The site on this target, an ATP-binding protein from Bacillota (possibly a single domain of it), posed a mixed chemical problem. Aromatic and aliphatic side chains lay among polar groups and exposed backbone, so a binder had to cover greasy surface while replacing the hydrogen bonds of any water it displaced. Every structure and binding outcome here was computed, not measured.

The target sequence: MTKIISAFPALGKTTLTKNNKEIFFDYEIYESRATVGLSEENKQLFFENCAKNLKLLYDSNFYKAIFVTDDDRFLFELQKLGLKVIHVLPDLNNSDNLEEYKSRVIKRSGIYWFDSVLKNDMDALPDKVKRLAENNEEVYFVKPGLYLEDLVPELNDCKKPFNFEKFL

The starting design, an 81-residue minibinder: TYDAQLDRLRRLLDERRERGDSDDDEDRRILEAIDEILENAGPPDAQELFHVISQHPDFPFDVSHLLRRLPARIRIARRAA

This is the structural model for those sequences.
């Protein structure tokens, strides 16, 4: 059955999906292109429509996994449709892990993108992990030096929620 | 010509959206445009087709009947290649 995977940035999603397009689909939301000039109500309606359309693809069982934008507005709409999302996050539980991940992102996308985009998401990550645990969501953590592709065997054999107590 | 085919599909989708309702002839033209792209381009372009159709702006336009048929059409095109 098709899995829906939300992956945090810089975990190798683009490389993994481009190299395996027969079985993986990267459903990236092109919000800036699609929603220019829309009210906030109509932007949320856009996300609702994207989720309904993705459900059609999910129900077809065509892909092994569909990777989705890590955007809470979109994830909320997926949840409303009863779609289970697997979350993949970087393991940032100490300063060494944090510096490795920061270095990876800066090398990939530059310091401006890190400071203006990713830093806020990283700062919010502890609260996100707590919320996912409270909601009994399925979460996997990518250790330093590793990527999504290193988790593919576990994602195929996913059987129970990850134990969050190790990270709290 | 892939870019031209994709631009033609976008125009057909825009025209359908502006009308607000579909008719069988317009839907046939859209499905034929999809088939032409799939015949010439292969699996990477199939995902782009889904993006183009599923994220079309100004949403009041229901495309679910097109999207339901897209996986089967991709499978048929792959077998023909």

Round 1 put tyrosine in place of Phe50 on the binder's helix 3 and arginine in place of Ile74 on helix 4. Phe50 had rested against target Phe25, Tyr27, Asn53 and Leu57, and Ile74 against target Phe62. Benchmarked against the start, the variant ranked lower for predicted binding. It had no reliable pose, perhaps because both mutations brought polar groups to largely hydrophobic contacts.

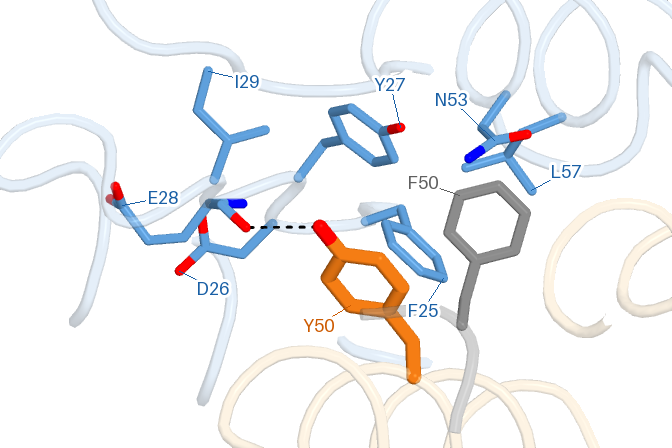
Tyrosine (orange) in place of Phe50 (gray), with target residues in blue, including Phe25, Tyr27 and Leu57. In every panel, a dashed line is a polar contact in that particular model; some don't hold up in repeat predictions, and the text doesn't count them.

Round 2 tried serine in place of Gln55 on helix 3 and glutamate in place of Asp58 in the following loop. Gln55 had touched target Tyr27, Ile29 and Phe46 and hydrogen-bonded to the backbone of Glu28 and Tyr30; Asp58 had no lasting partner. The pair was predicted to be unfavorable for binding. No dependable complex emerged, leaving the cause open.

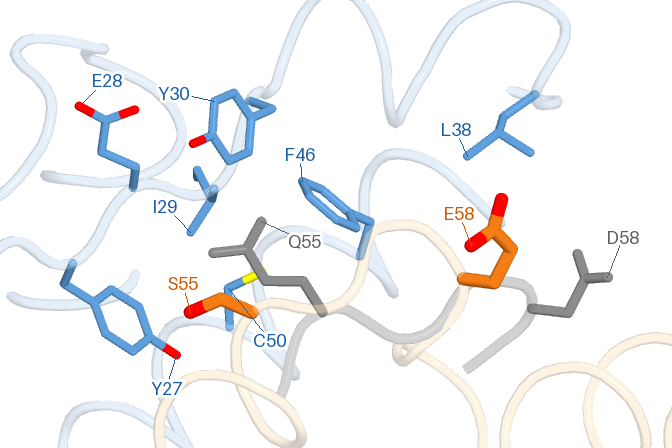
Serine in place of Gln55 and glutamate in place of Asp58, with target Tyr27, Ile29 and Phe46.

Round 3 combined glutamate in place of the unengaged Asp58 with alanine in place of Leu67, a helix 4 residue lying against target Asn53 and Leu56. The variant was flagged as probably looser than the start in the prediction. Its placement was uncertain; alanine may have left Leu56 uncovered.

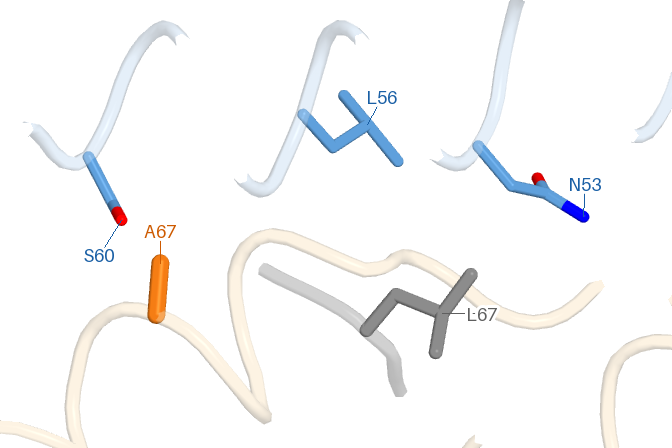
Alanine in place of Leu67, overlaid on the earlier pose, with target Asn53, Leu56 and Ser60.

Round 4 put alanine in place of both Gln55 and Asp58, of which only the glutamine had steadily engaged the target, around Tyr27 and Ile29. The computed effect on binding went down as unfavorable. Without a trustworthy pose, neither mutation could be singled out.

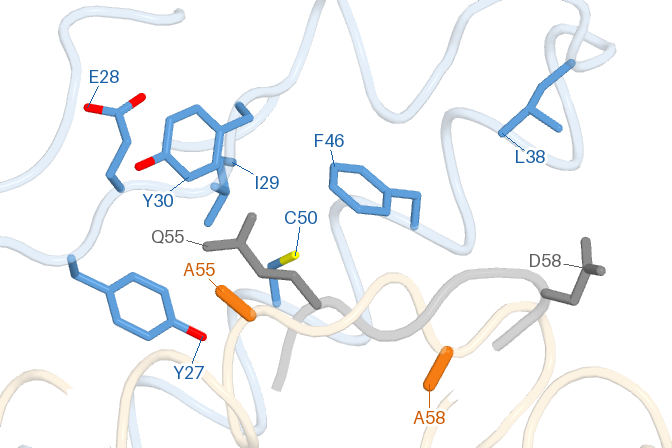
Alanines in place of Gln55 and Asp58, with target Tyr27, Ile29 and Phe46.

Round 5 introduced histidine in place of Arg68 and tyrosine in place of Arg78, both on helix 4. The arginines had leaned on target Leu56 and Phe62, respectively. Compared with the start, still the best design so far, the variant ranked lower for modelled binding. It did not dock convincingly; rigid rings may have fitted less readily than flexible arginine chains.

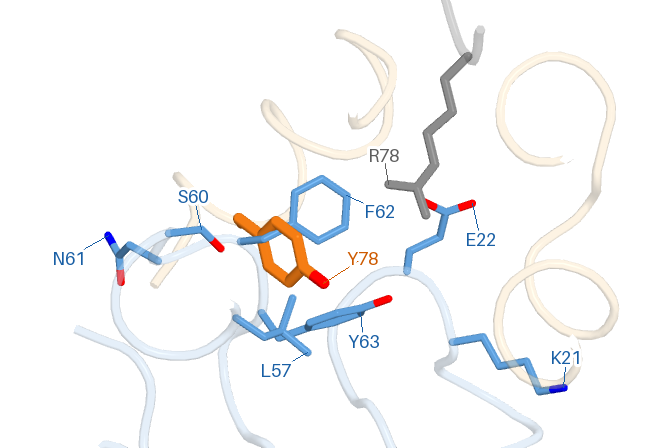
Tyrosine in place of Arg78, overlaid on the earlier pose, with target Glu22, Phe62 and Tyr63.

Round 6 placed glutamine in place of Val63 and leucine in place of Pro71 on helix 4. Val63 had grazed target Asn53, and Pro71 had sat against target Ser60. The pair was predicted to be strongly favorable for binding and was carried forward. Gln63 hydrogen-bonded to target Asn49 and Asn53, while Leu71 covered target Leu56, Leu57, Ser60 and Phe62. Amide pairing, hydrophobic burial and removal of a helix-straining proline could each have contributed.

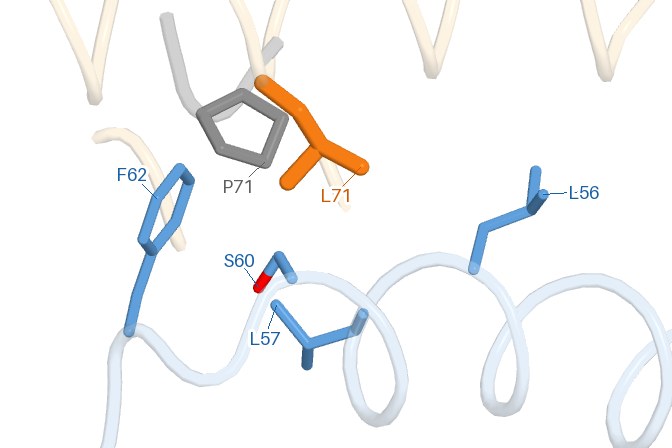
Leucine in place of Pro71, with target Leu56, Leu57, Ser60 and Phe62.

Round 7 tested lysine in place of Gln55 and tyrosine in place of the loop residue Pro57. Gln55 had contacted target Tyr27, Glu28 and Ile29, and Pro57 target Ala34. The prediction flagged this variant as probably far looser than the best design so far. No pose was credible; a buried charge or a reshaped loop might have been responsible.

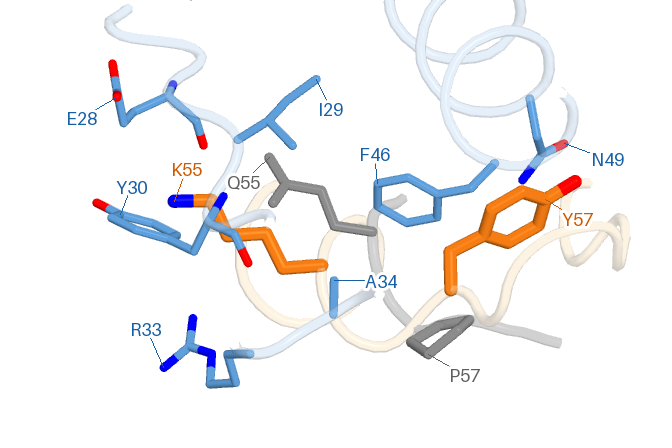
Lysine in place of Gln55 and tyrosine in place of Pro57, overlaid on the earlier pose, with target Ile29, Ala34 and Phe46.

Round 8 paired alanine in place of Gln55 with glutamate in place of Ser64 on helix 4. Gln55 still held the same contacts, and Ser64 had brushed target Leu56. The expected effect on binding was entered as favorable, and both mutations were kept. Ala55 only skimmed target Tyr27, Phe46 and Cys50, but Glu64 settled against Leu56, and binder Pro57 reached target Phe46. Unlike in round 4, Asp58 remained and helix 4 had changed, so the value of alanine may have depended on context.

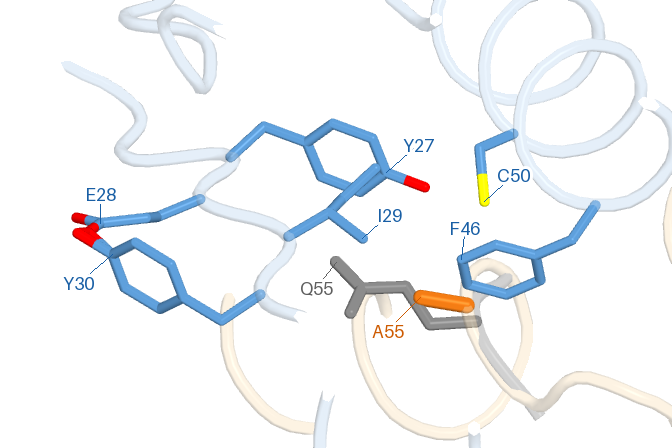
Alanine in place of Gln55, with target Tyr27, Phe46 and Cys50.

Round 9 put glutamate in place of Pro44 and asparagine in place of His51 on helix 3. Pro44 had no steady partner, while His51 had touched target Tyr27 and hydrogen-bonded to the target's Asp26 backbone. Benchmarked against the best design so far, the variant ranked about equally for predicted binding and was set aside. Glu44 met target Lys21, and Asn51 kept the backbone bond while touching target Phe25 and Tyr27, suggesting that a short amide could stand in for histidine.

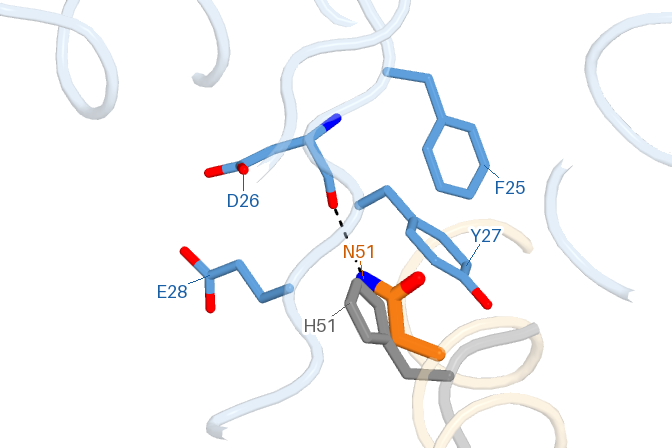
Asparagine in place of His51, with target Phe25, Asp26 and Tyr27.

Round 10 brought valine in place of Ala55 and aspartate in place of Glu64. Ala55 had scarcely reached target Tyr27, Phe46 and Cys50, and Glu64 had lain on target Leu56. The pair was computed to be favorable for binding and was adopted. Val55 fitted against target Tyr27, Ile29, Glu31 and Cys50, plausibly filling space that alanine left empty, while Asp64 hardly touched Leu56. On binder helix 1, Asp14 gained a hydrogen bond to target Ser32, and Glu18 a salt bridge to target Arg33.

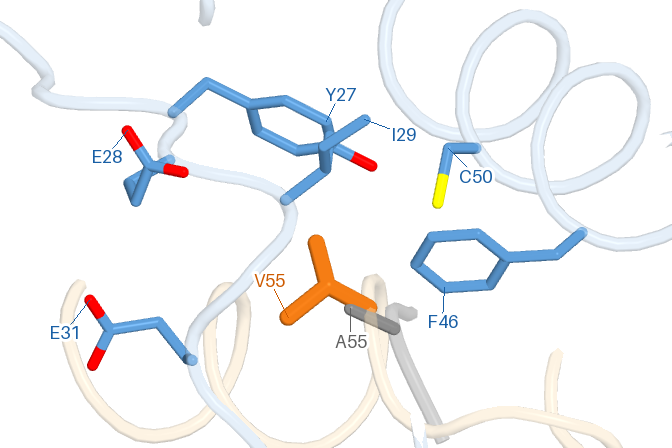
Valine in place of Ala55, with target Tyr27, Ile29, Glu31 and Cys50.

Round 11 tried phenylalanine in place of Gln63 and alanine in place of Leu71. Gln63 had bridged target Asn49 and Asn53, and Leu71 had covered target Leu56 and Phe62. The variant was flagged as probably much looser in the model. Phe63 only grazed Asn53 and Ala71 only grazed Phe62, and both helix 1 bonds disappeared. Lost hydrogen bonding and lost hydrophobic bulk were both likely costs.

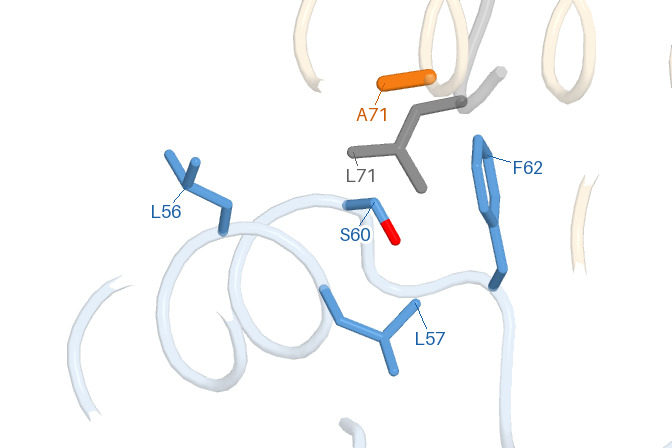
Alanine in place of Leu71, with target Leu56 and Phe62.

Round 12 used glutamate in place of Asp14, which had engaged target Ser32 and Arg33, and lysine in place of Leu71, the partner of target Leu56 and Phe62. The predicted effect on binding was listed as strongly unfavorable. The binder could not be placed reliably, possibly because lysine brought a charge onto that greasy patch.

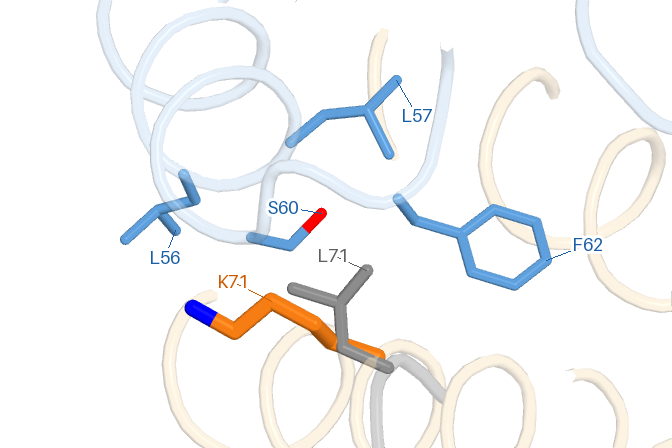
Lysine in place of Leu71, with target Leu56, Leu57 and Phe62.

Round 13 put lysine in place of Val55 and tyrosine in place of the loop residue His56. Val55 had nestled among target Tyr27, Ile29, Glu31 and Cys50, and His56 had brushed target Ser32 and Ala34. Against the best design so far, the variant ranked far lower for computed binding. Lys55 retained only Ile29 and Cys50, Tyr56 skimmed target Asn49, and the helix 1 bonds were lost. As in round 7, lysine may have been too long and polar here.

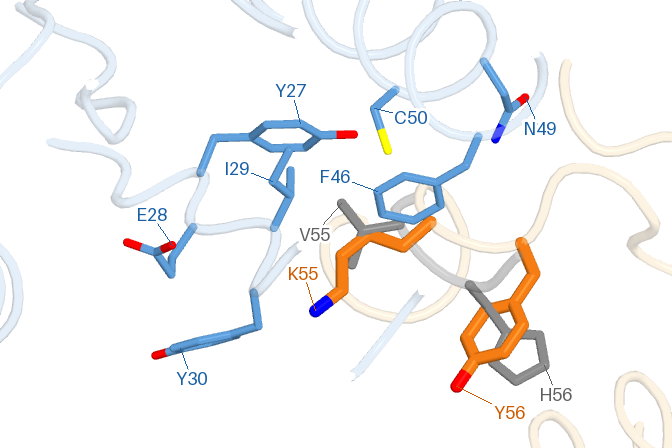
Lysine in place of Val55 and tyrosine in place of His56, with target Tyr27, Ile29, Asn49 and Cys50.

Round 14 tested leucine in place of Gln47 and glutamine in place of His51 on helix 3. Both old residues had touched target Phe25; Gln47 had hydrogen-bonded to target Tyr63 and the Phe24 backbone, and His51 to the target's Glu28 backbone. The pair was predicted to be highly unfavorable for binding. Leu47 kept its packing but could not make those side-chain bonds, whereas Gln51 kept its bond but lost its packing. Either loss could have mattered, as could the vanished helix 1 bonds to target Ser32 and Arg33.

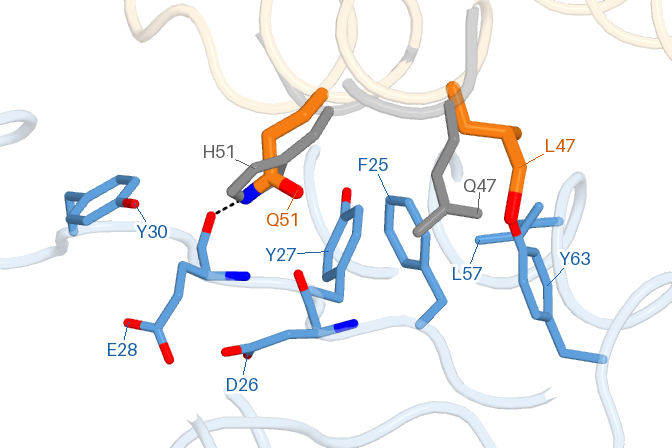
Leucine in place of Gln47 and glutamine in place of His51, with target Phe25, Glu28 and Tyr63.

Round 15 introduced histidine in place of Arg17 on helix 1 and glutamine in place of Phe50. Arg17 had lightly touched target Ala34 and Leu38, and Phe50 had pressed on target Phe25 and Leu57. Modelling flagged the variant as probably far looser. It found no convincing pose; together with round 1, this hinted that position 50 tolerated polarity poorly.

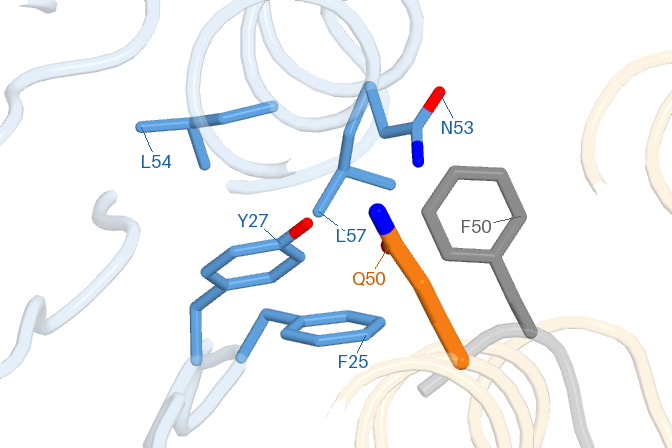
Glutamine in place of Phe50, overlaid on the earlier pose, with target Phe25, Tyr27 and Leu57.

Round 16 put glutamate in place of both Arg17 and Asp64. Their contacts had been glancing, Arg17 with target Ala34 and Leu38, and Asp64 with target Leu56. The computed effect on binding went down as strongly unfavorable. Glu17 still brushed Ala34 and Glu64 still brushed Leu56, so the contacts did not explain the drop.

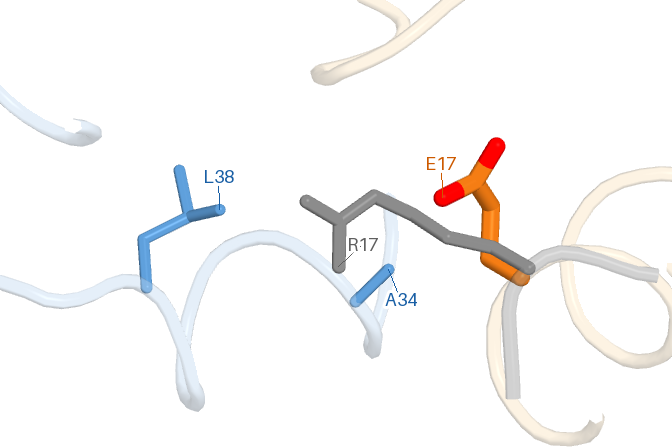
Glutamate in place of Arg17, with target Ala34 and Leu38.

Round 17 tried valine in place of Arg75 and isoleucine in place of Arg78 on helix 4. Both arginines had rested on target Phe62, and Arg78 had hydrogen-bonded to the target backbone at Glu22 and Phe62. Benchmarked against the best design so far, the variant ranked far lower for predicted binding. Val75 merely grazed target Leu56 and Ser60, Ile78 touched Phe62 without hydrogen bonds, and the helix 1 bonds were lost. The shorter side chains apparently lacked arginine's reach and polar tip.

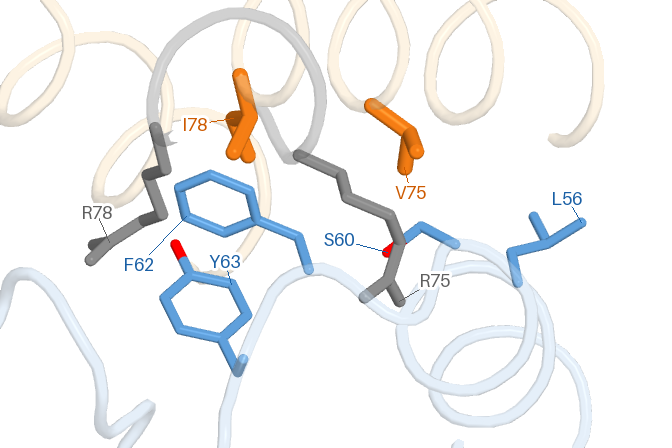
Valine in place of Arg75 and isoleucine in place of Arg78, with the old binder overlaid on the new pose beside target Leu56, Ser60 and Phe62.

The best design overall came from round 10 and carried valine in place of Gln55, glutamine in place of Val63, aspartate in place of Ser64 and leucine in place of Pro71. It ranked far above the start for predicted binding, with a confidently modelled interface.

Its sequence: TYDAQLDRLRRLLDERRERGDSDDDEDRRILEAIDEILENAGPPDAQELFHVISVHPDFPFDQDHLLRRLLARIRIARRAA

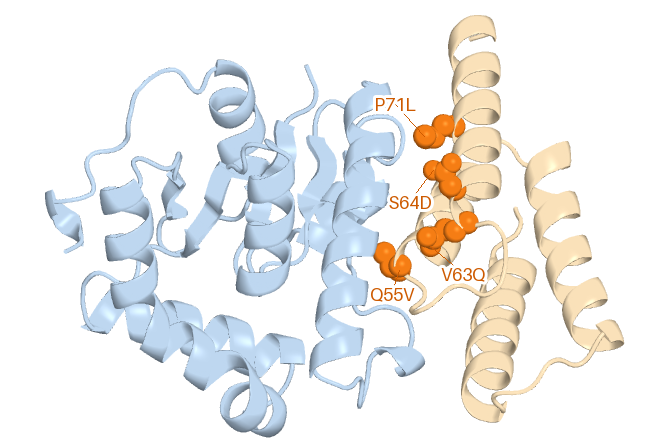
The whole final complex, with the target pale blue, the binder pale orange and side chains that differ from the start as orange spheres.

The predictions favored an interface carried by binder helices 3 and 4, although paired mutations left each single-position preference an inference. On helix 3, they favored hydrogen-bonding side chains at 47 and 51 facing the target backbone, phenylalanine at 50 against target Phe25 and Leu57, and compact, nonpolar valine at 55 beside target Tyr27 and Ile29. Binder Ser54, never varied, bonded to target Tyr27, while binder Pro57 covered target Ala34 and Phe46. The helix 1 acids at 14 and 18 met target Ser32 and Arg33.

On helix 4, the predictions favored an amide at 63 for target Asn49 and Asn53, aliphatic bulk at 67, 71 and 74 across target Leu56 and Phe62, and long arginines at 75 and 78. They disfavored variants with added polarity at 50, lysine at 55 or 71, alanine at 67 or 71, a replacement for Arg17 or Asp58, or nonpolar substitutes for the hydrogen-bonding residues at 47, 63 and 78.